# Substitutions in an antibody Fv against a Nocardia PE family protein

The target was a PE family protein from Nocardia globerula.

Target sequence: MSAALPRVSVNPTTPKSIPHGTDRKMTEMIAPSDLYLKLQSALDDLRDVQRTVQQLTHEYQSYDPRALGVDTLGEPTTGPDATEALLRALANLKGSFTASEEFFDQALAYGSRLQIKD

Starting Fv, numbered sequentially along each chain: VH: EVHLLESGGNLVQPGGSLRLSCAASGFTFGEHRMSWVRQAPGKGLEWVSGVKQDGSKTDYADAVKGRFTITRDNSKNTLYLQMNSLRAEDTAIYYCAKIDSTSTTLALDSWGQGTLVTVSS VL: DIQMTQSPSSLSASVGDRVTITCQASQDIDDYFAWYQQKPGKAPELRIYDASTLHTGVPSRFSGSGSGTDFTFTISSLQPEDIATYYCQQGLSYPLTFGPGTKVDIK

In silico complex, binder last:
Amino acid sequence: MSAALPRVSVNPTTPKSIPHGTDRKMTEMIAPSDLYLKLQSALDDLRDVQRTVQQLTHEYQSYDPRALGVDTLGEPTTGPDATEALLRALANLKGSFTASEEFFDQALAYGSRLQIKD
Amino acid sequence: EVHLLESGGNLVQPGGSLRLSCAASGFTFGEHRMSWVRQAPGKGLEWVSGVKQDGSKTDYADAVKGRFTITRDNSKNTLYLQMNSLRAEDTAIYYCAKIDSTSTTLALDSWGQGTLVTVSS
Amino acid sequence: DIQMTQSPSSLSASVGDRVTITCQASQDIDDYFAWYQQKPGKAPELRIYDASTLHTGVPSRFSGSGSGTDFTFTISSLQPEDIATYYCQQGLSYPLTFGPGTKVDIK
Repeated sequence: MSAALPRVSVNPTTPKSIPHGTDRKMTEMIAPSDLYLKLQSALDDLRDVQRTVQQLTHEYQSYDPRALGVDTLGEPTTGPDATEALLRALANLKGSFTASEEFFDQALAYGSRLQIKD
Repeated sequence: EVHLLESGGNLVQPGGSLRLSCAASGFTFGEHRMSWVRQAPGKGLEWVSGVKQDGSKTDYADAVKGRFTITRDNSKNTLYLQMNSLRAEDTAIYYCAKIDSTSTTLALDSWGQGTLVTVSS
Repeated sequence: DIQMTQSPSSLSASVGDRVTITCQASQDIDDYFAWYQQKPGKAPELRIYDASTLHTGVPSRFSGSGSGTDFTFTISSLQPEDIATYYCQQGLSYPLTFGPGTKVDIK
């Protein structure tokens, strides 16, 4: 049962891809409250990834970088330089997660308000 | 008002089984990870198990892995803990707890009052 | 697994005193960290999450600080209703783990 407020209308909609040969009847639609829960689960998955990246950052930081070698399949580099570049990329990824959470919050705020009209 | 109510705690012999239930109300149950946390008499807090919103991922403390099974039924707003092969060291108050959904920290923002499990010969 | 340690194990203080409890994690957990209060005979209650954010309804005399491995919980002016055991908890990875607790009493 949805607790959502009246439906938000932002743009004329193009129908999503429809199963071959038929239009879906309104009574067969997934309830907006069920989709909202799926959206919440997607945010939770993102948070799992955020926690994993924190753990990976810790694990990469525990190496002595001078004890690491680098293969020859890419641009030449050293263990210390590659490790530093990797840690910078993980830090940038953490920043990207923060922006993604803000957009999830926006989507959830409207998703919680949708309901099927009677 | 968030409310969590555990039930099913009892006195059992070693090797026995119990099933704990936690009835949830006052929040959208399917939006939150849930956990069981236990506290042996006079001791500290020990996390036991957790389950993702849709039930698709479960995690267990090593001490209970293979013996305990966490499940949830979102249509009934109920969390369960099946406890098999019980041992004396499983004697504790078992709390049902809700994970905060507004932060990436896995924090337990609401707790039930607990249900007592006693495992004794 | 991430181990959490806590100091002191117990303390007694007078009403109005500043009380400080510390907690250490065995690895860097950034601010994935929470503090709980458990009054005698009651379930634990969340007081602080994300290391320094007060949970809704928590009195302003409570505060938390720290990140990484070292965390501090402070009661700026101890009140009689603050008699409790306080637990820290890392919320980064499973298994979730708690410190052993700090029992706070009034002299």

All structures and binding outcomes described here were predicted by a model, not measured.

## Step 1

VH E31Q was combined with VL Y32A/L92Y. In the starting design, VH Glu31 rested against target Gln40, VL Tyr32 against target Arg51, and VL Leu92 against target Arg51, Gln54 and Gln55. Binding-wise, the variant was predicted to be severely impaired, and the starting design remained the incumbent.

The model could not place the variant reliably. Removing one ring beside target Arg51 while adding another may have disrupted the packing there, although no substitution was tested alone.

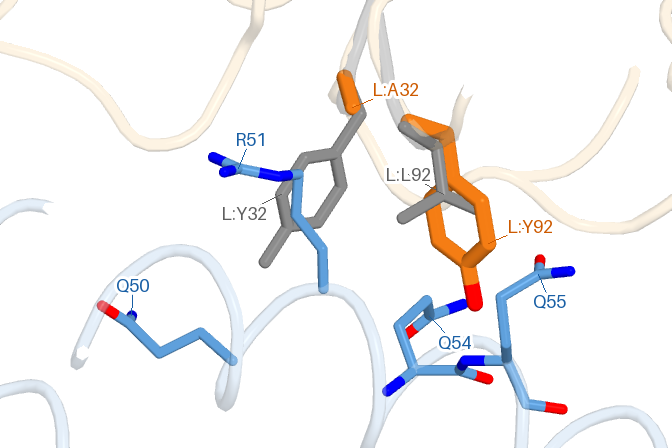
VL Y32A/L92Y overlaid on the earlier pose near target Gln50, Arg51, Gln54 and Gln55, with old side chains gray, new ones orange and target residues blue. Throughout, dashed lines are the polar contacts of just the one model drawn; the text counts only contacts that most of the models share.

## Step 2

The substitutions were VH R33Y/K52W and VL Q27T. VH Arg33 had formed salt bridges with target Asp44 and Asp48, despite lying near the like-charged Arg51. VH Lys52 had paired with target Asp44 and Asp45, while VL Gln27 hydrogen-bonded to target Gln55 and touched His58. The predicted verdict was greatly reduced binding, so the incumbent stayed.

No dependable pose emerged. Neutral aromatic rings cannot replace salt bridges, so the target's aspartate cluster probably lost its partners.

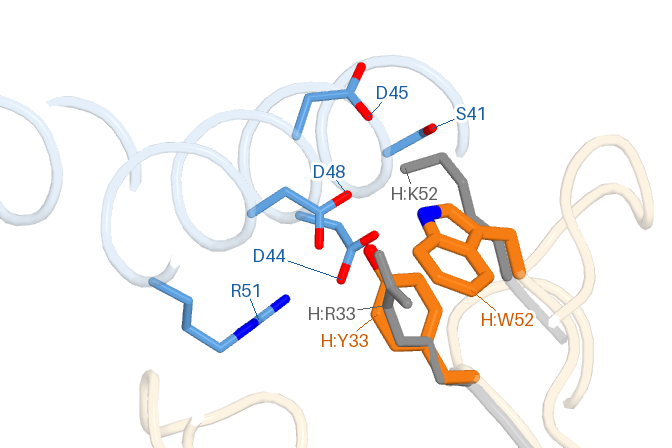
VH R33Y/K52W overlaid on the earlier pose, with target Ser41, Asp44, Asp45, Asp48 and Arg51.

## Step 3

VH T28Y/G30S was paired with VL Y32D. VH Thr28 had made no consistent contact, VH Gly30 had grazed target Leu37, and VL Tyr32 had lain against target Arg51. Relative to the incumbent, predicted binding deteriorated, and the variant was dropped.

Its placement was uncertain. An aspartate might be expected to attract target Arg51, but this result and step 1 hinted that a broad ring suited it better. Other substitutions clouded both comparisons.

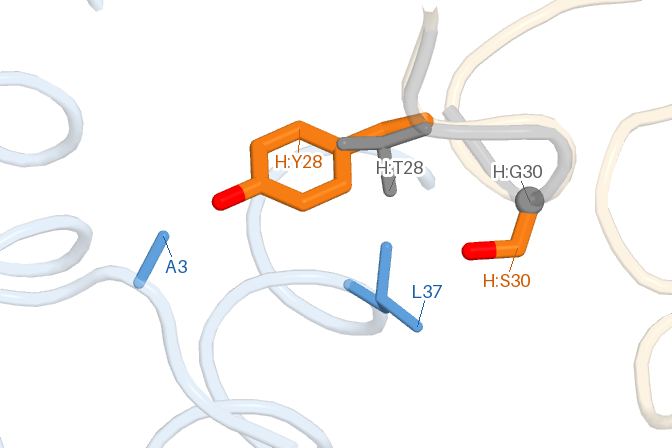
VH T28Y/G30S overlaid on the earlier pose, with target Ala3 and Leu37.

## Step 4

VL S93G removed a CDR-L3 side chain at a position that only brushed target Gln55. The takeaway was that predicted binding held about steady, and the incumbent was retained.

VL Gly93 kept the same marginal contact, and VH Thr104 gained a hydrogen bond to target Arg47. The serine side chain apparently contributed little in this background.

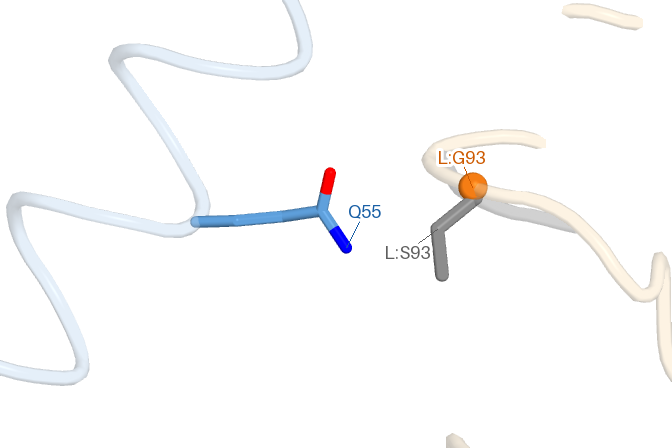
VL S93G beside target Gln55.

## Step 5

VH S103T came with VL D30I/D31S. VH Ser103 had lightly touched target Arg47, VL Asp30 had just reached target Gln54, and VL Asp31 had no regular partner. Benchmarked against the incumbent, the variant ranked lower for predicted binding and was set aside.

The model settled on no trustworthy pose, and the sparse original contacts did not explain the decline. Removing two negative charges may have made CDR-L1 less compatible with basic target residues.

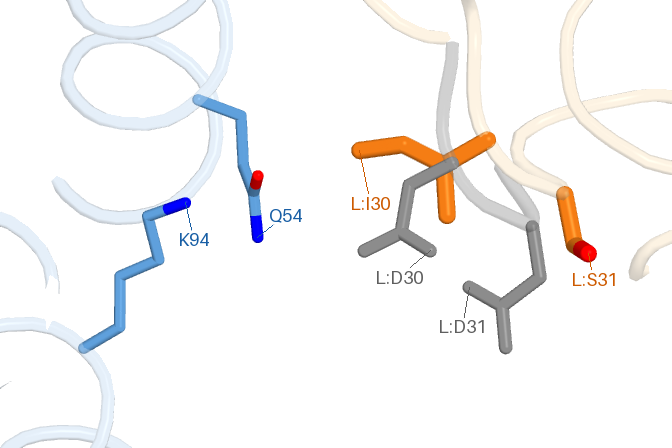
VL D30I/D31S with target Gln54 and Lys94.

## Step 6

This step introduced VH K52E/K57N and VL Q27Y. VH Lys52 had formed salt bridges with target Asp44 and Asp45, and VH Lys57 with target Asp48. VL Gln27 had engaged target Gln55 and His58. Per the model, the substitutions probably impaired recognition of the target, and they were not kept.

VH Glu52 sat near the like charge of target Asp48, VH Asn57 had no stable contact, and VH Gln53 stopped packing against target Asp44. VL Tyr27 still met target His58 but lacked the bond to Gln55. New contacts from VH Glu31 to target Leu37 and from VL Asp28 to target Gln54 apparently could not offset the poorer charge match.

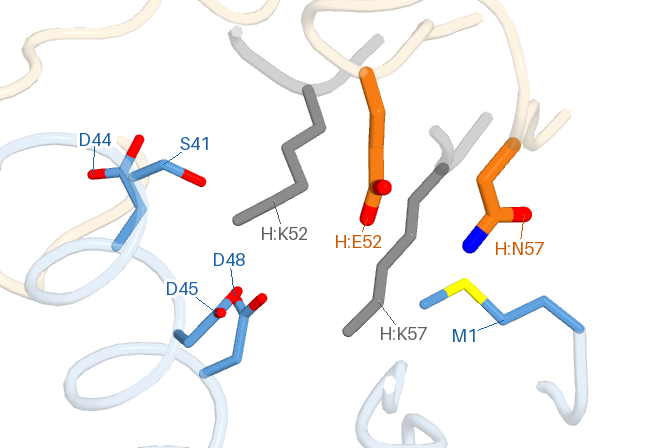
VH K52E/K57N with target Ser41, Asp44, Asp45 and Asp48.

## Step 7

VH E31V/H32S/S101K altered CDR-H1 and CDR-H3. VH Glu31 had leaned on target Gln40, VH His32 had no lasting contact, and VH Ser101 shared a backbone hydrogen bond with target Arg47. Binding-wise, the variant was predicted to be improved, and it became the incumbent.

VH Val31 packed against target Leu37, VH Ser32 stayed unengaged, and VH Lys101 preserved the backbone bond. VL Asp28 gained a backbone hydrogen bond with target Gln54, while VH Lys52 lost its bridge to target Asp44. The hydrophobic valine–leucine pairing may have helped, as may a more positive VH facing an acidic patch, but the effects were not separated.

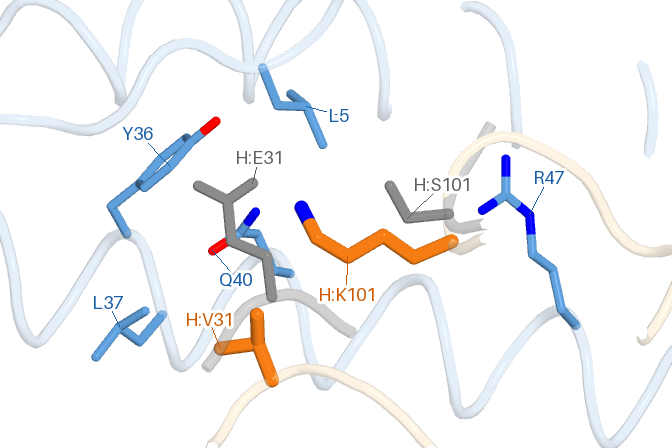
VH E31V/S101K with target Tyr36, Leu37, Gln40 and Arg47.

## Step 8

VH V31E/S32Y/K101S restored two starting residues and put a tyrosine at position 32. VH Val31 had contacted target Leu37, VH Ser32 had no steady partner, and VH Lys101 had the backbone bond with target Arg47. The computed verdict was reduced binding, leaving the incumbent in place.

VH Glu31 met target Tyr36 and Gln40 instead of Leu37, VH Tyr32 found no partner, and VH Ser101 kept the backbone bond. Target Asp44 regained its bridge to VH Lys52 and packed against VH Arg33, but lost its hydrogen bond to VH Gln53. The bond between VL Asp28 and target Gln54 also disappeared. The result suggested that VH Val31, VH Lys101 or both had been useful.

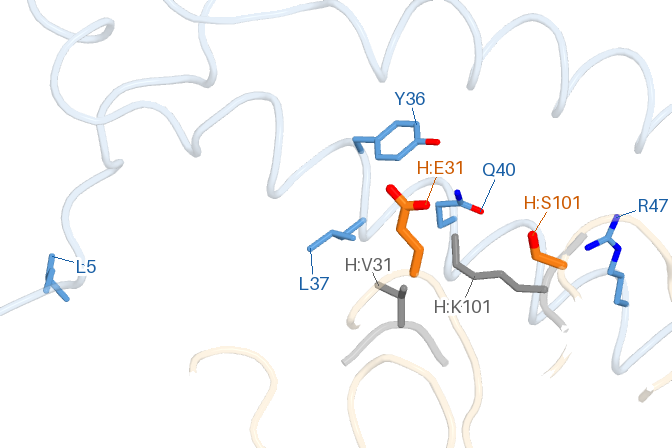
VH V31E/K101S with target Tyr36, Leu37, Gln40 and Arg47.

## Step 9

VH G30V/T104R/L108F was joined by VL S93G. VH Thr104 had packed against target Arg47 and Gln50 and shared a backbone hydrogen bond with Arg51. VH Gly30 and Leu108 had no persistent contacts, and VL Ser93 by then rested on target Gln55. Relative to the incumbent, predicted binding improved, and all four substitutions were carried forward.

VH Arg104 kept the backbone bond and lay against target Glu101, a plausible charge match although no salt bridge was modelled. VH Val30 grazed target Leu37, and VH Phe108 remained off the interface. Target Gln55 only brushed VL Gly93 and lost its hydrogen bond to VL Gln27. Since VL S93G alone had been neutral, the gain probably came from the VH substitutions.

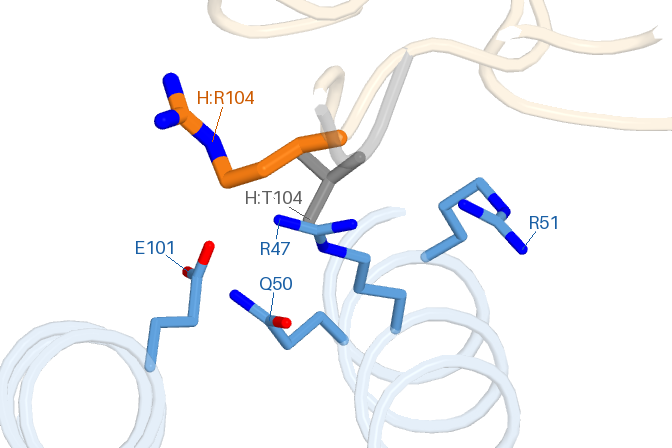
VH T104R with target Arg47, Gln50, Arg51 and Glu101.

## Step 10

VH T102V/S103N/L106Q was tried with VL L92V. VH Thr102 and Ser103 had skimmed target Arg47. Both leucines had pressed against target Arg51, with VL Leu92 also covering target Gln54 and Gln55. The takeaway was that modelled binding deteriorated, and the incumbent stood.

VH Val102 gained a backbone hydrogen bond with target Arg47, VH Asn103 remained peripheral, and VH Gln106 still met target Arg51. However, VL Val92 no longer reached target Gln55, and VH Arg104 lost target Glu101. Making one leucine shorter and the other polar may have weakened the nonpolar packing around target Arg51.

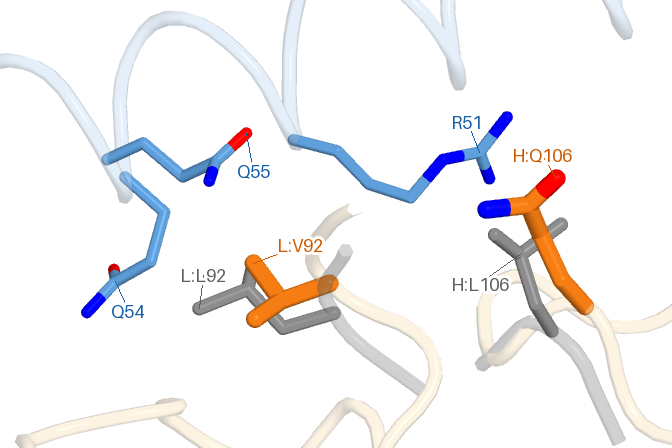
VL L92V and VH L106Q with target Arg51, Gln54 and Gln55.

## Step 11

VH Q53S shortened a CDR-H2 residue that had hydrogen-bonded to target Asp44. Benchmarked against the incumbent, the variant ranked higher for predicted binding and replaced it.

VH Ser53 gave up that bond and only grazed target Ser41. Meanwhile, VH Val30 settled against target Leu37 and VH Val31 added contact with target Gln40. The smaller side chain probably let CDR-H1 sit closer, trading a hydrogen bond for better packing next door.

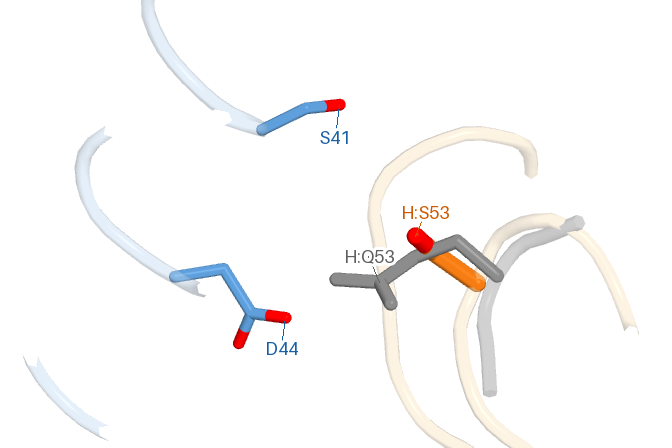
VH Q53S with target Ser41 and Asp44.

## Step 12

VH L106T accompanied VL I29V/D30E/L92F. VH Leu106 had lain against target Arg51, and VL Leu92 across target Arg51, Gln54 and Gln55. Target Gln54 had also contacted VL Asp30 and, faintly, VL Ile29. Per the model, recognition of the target was probably much impaired, and the variant was discarded.

No reliable pose was available. A short, polar threonine and a bulky phenylalanine may have fitted poorly where the leucines had flanked target Arg51, though the CDR-L1 substitutions could also have contributed.

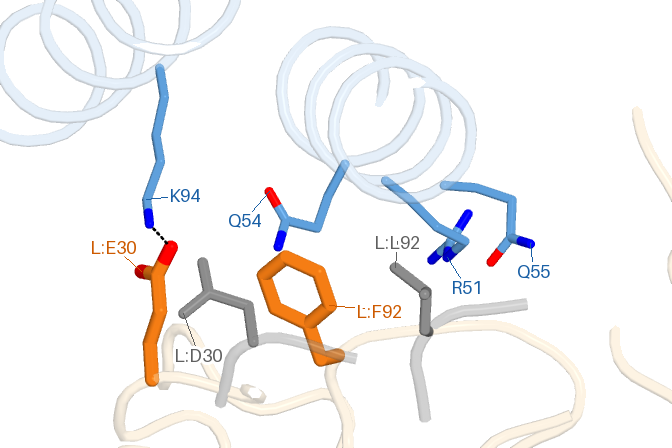
VL D30E/L92F with target Arg51, Gln54, Gln55 and Lys94.

## Step 13

VH R33N/K52Y was combined with VL I29L/L92D. VH Arg33 had bridged to target Asp44 and Asp48, and VH Lys52 to target Asp45 and Asp48. VL Ile29 had brushed target Gln54, while VL Leu92 spanned target Arg51, Gln54 and Gln55. Binding-wise, the variant was predicted to be heavily impaired, so the incumbent was kept.

The model could not dock it with confidence. The substitutions likely removed the charge pairing and the leucine's nonpolar packing at once.

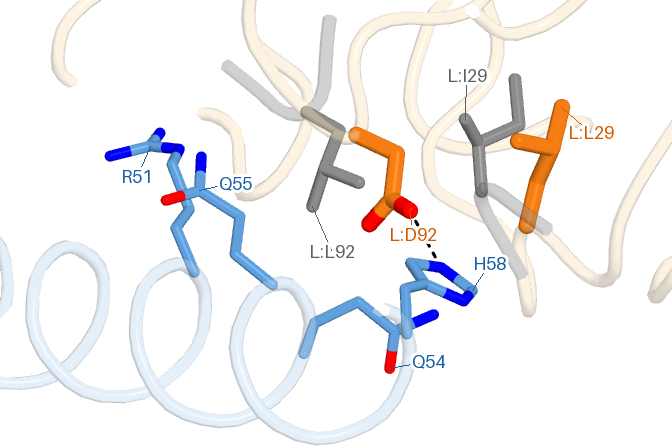
VL I29L/L92D with target Arg51, Gln54, Gln55 and His58.

## Step 14

The substitutions were VH V30G/V31E/T102S and VL G93S. Both valines had packed against target Leu37, with VH Val31 also meeting target Gln40. VH Thr102 had skimmed target Arg47, and VL Gly93 target Gln55. The predicted verdict was reduced binding, and the incumbent was unchanged.

VH Gly30 scarcely reached target Leu37, VH Glu31 lay against target Tyr36 and Leu37, and VH Ser102 stayed marginal. Target Gln55 regained packing with VL Ser93 and a hydrogen bond with VL Gln27. As in step 8, a charged residue at VH 31 probably suited this nonpolar spot less well than valine, and losing VH Val30 may have added to the cost.

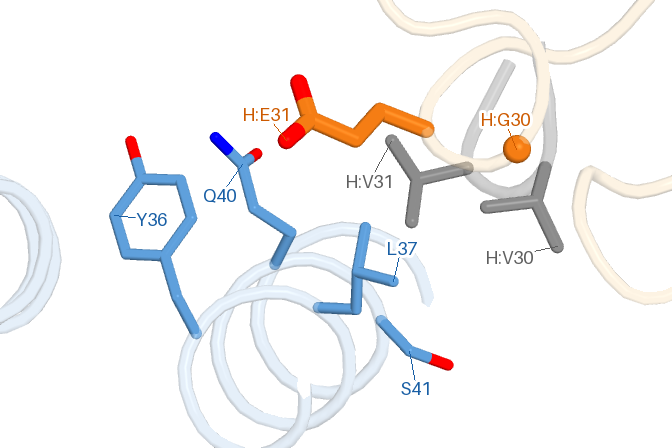
VH V30G/V31E with target Tyr36, Leu37, Gln40 and Ser41.

## The resulting design

The best design came from step 11 and carried VH G30V/E31V/H32S/Q53S/S101K/T104R/L108F and VL S93G. Its predicted binding was far better than the starting design's, and its interface was modelled with moderate confidence.

Final sequence: VH: EVHLLESGGNLVQPGGSLRLSCAASGFTFVVSRMSWVRQAPGKGLEWVSGVKSDGSKTDYADAVKGRFTITRDNSKNTLYLQMNSLRAEDTAIYYCAKIDKTSRTLAFDSWGQGTLVTVSS VL: DIQMTQSPSSLSASVGDRVTITCQASQDIDDYFAWYQQKPGKAPELRIYDASTLHTGVPSRFSGSGSGTDFTFTISSLQPEDIATYYCQQGLGYPLTFGPGTKVDIK

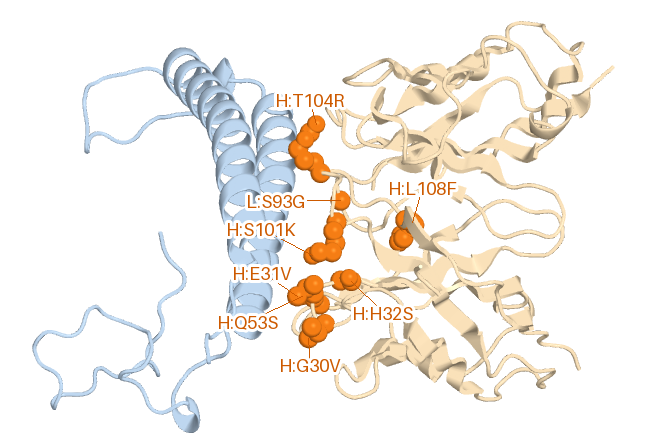
The final complex, with the target pale blue, the binder pale orange and side chains that differ from the start as orange spheres.

## What the predictions favored

The predictions favored positive side chains at VH 33 and 52, facing target Asp44, Asp45 and Asp48. Around target Arg51, Gln54 and Gln55, they favored the packing of VH Leu106, VL Leu92 and VL Tyr32. VL Gln27, Asp28 and Asp30 supplied a polar edge along target Gln54 and His58.

Small hydrophobic residues at VH 30 and 31 appeared to suit target Leu37, helped by serine at VH 53, the only gain traced to a single substitution. Lysine at VH 101 and arginine at VH 104 kept backbone bonds with target Arg47 and Arg51, and the arginine also reached target Glu101.

The predictions argued against removing the positive charges at VH 33 and 52, placing glutamate at VH 31 or 52, stripping the ring from VL 32, or changing the size or polarity of the two interface leucines. Each of these warnings rested on substitutions made in groups.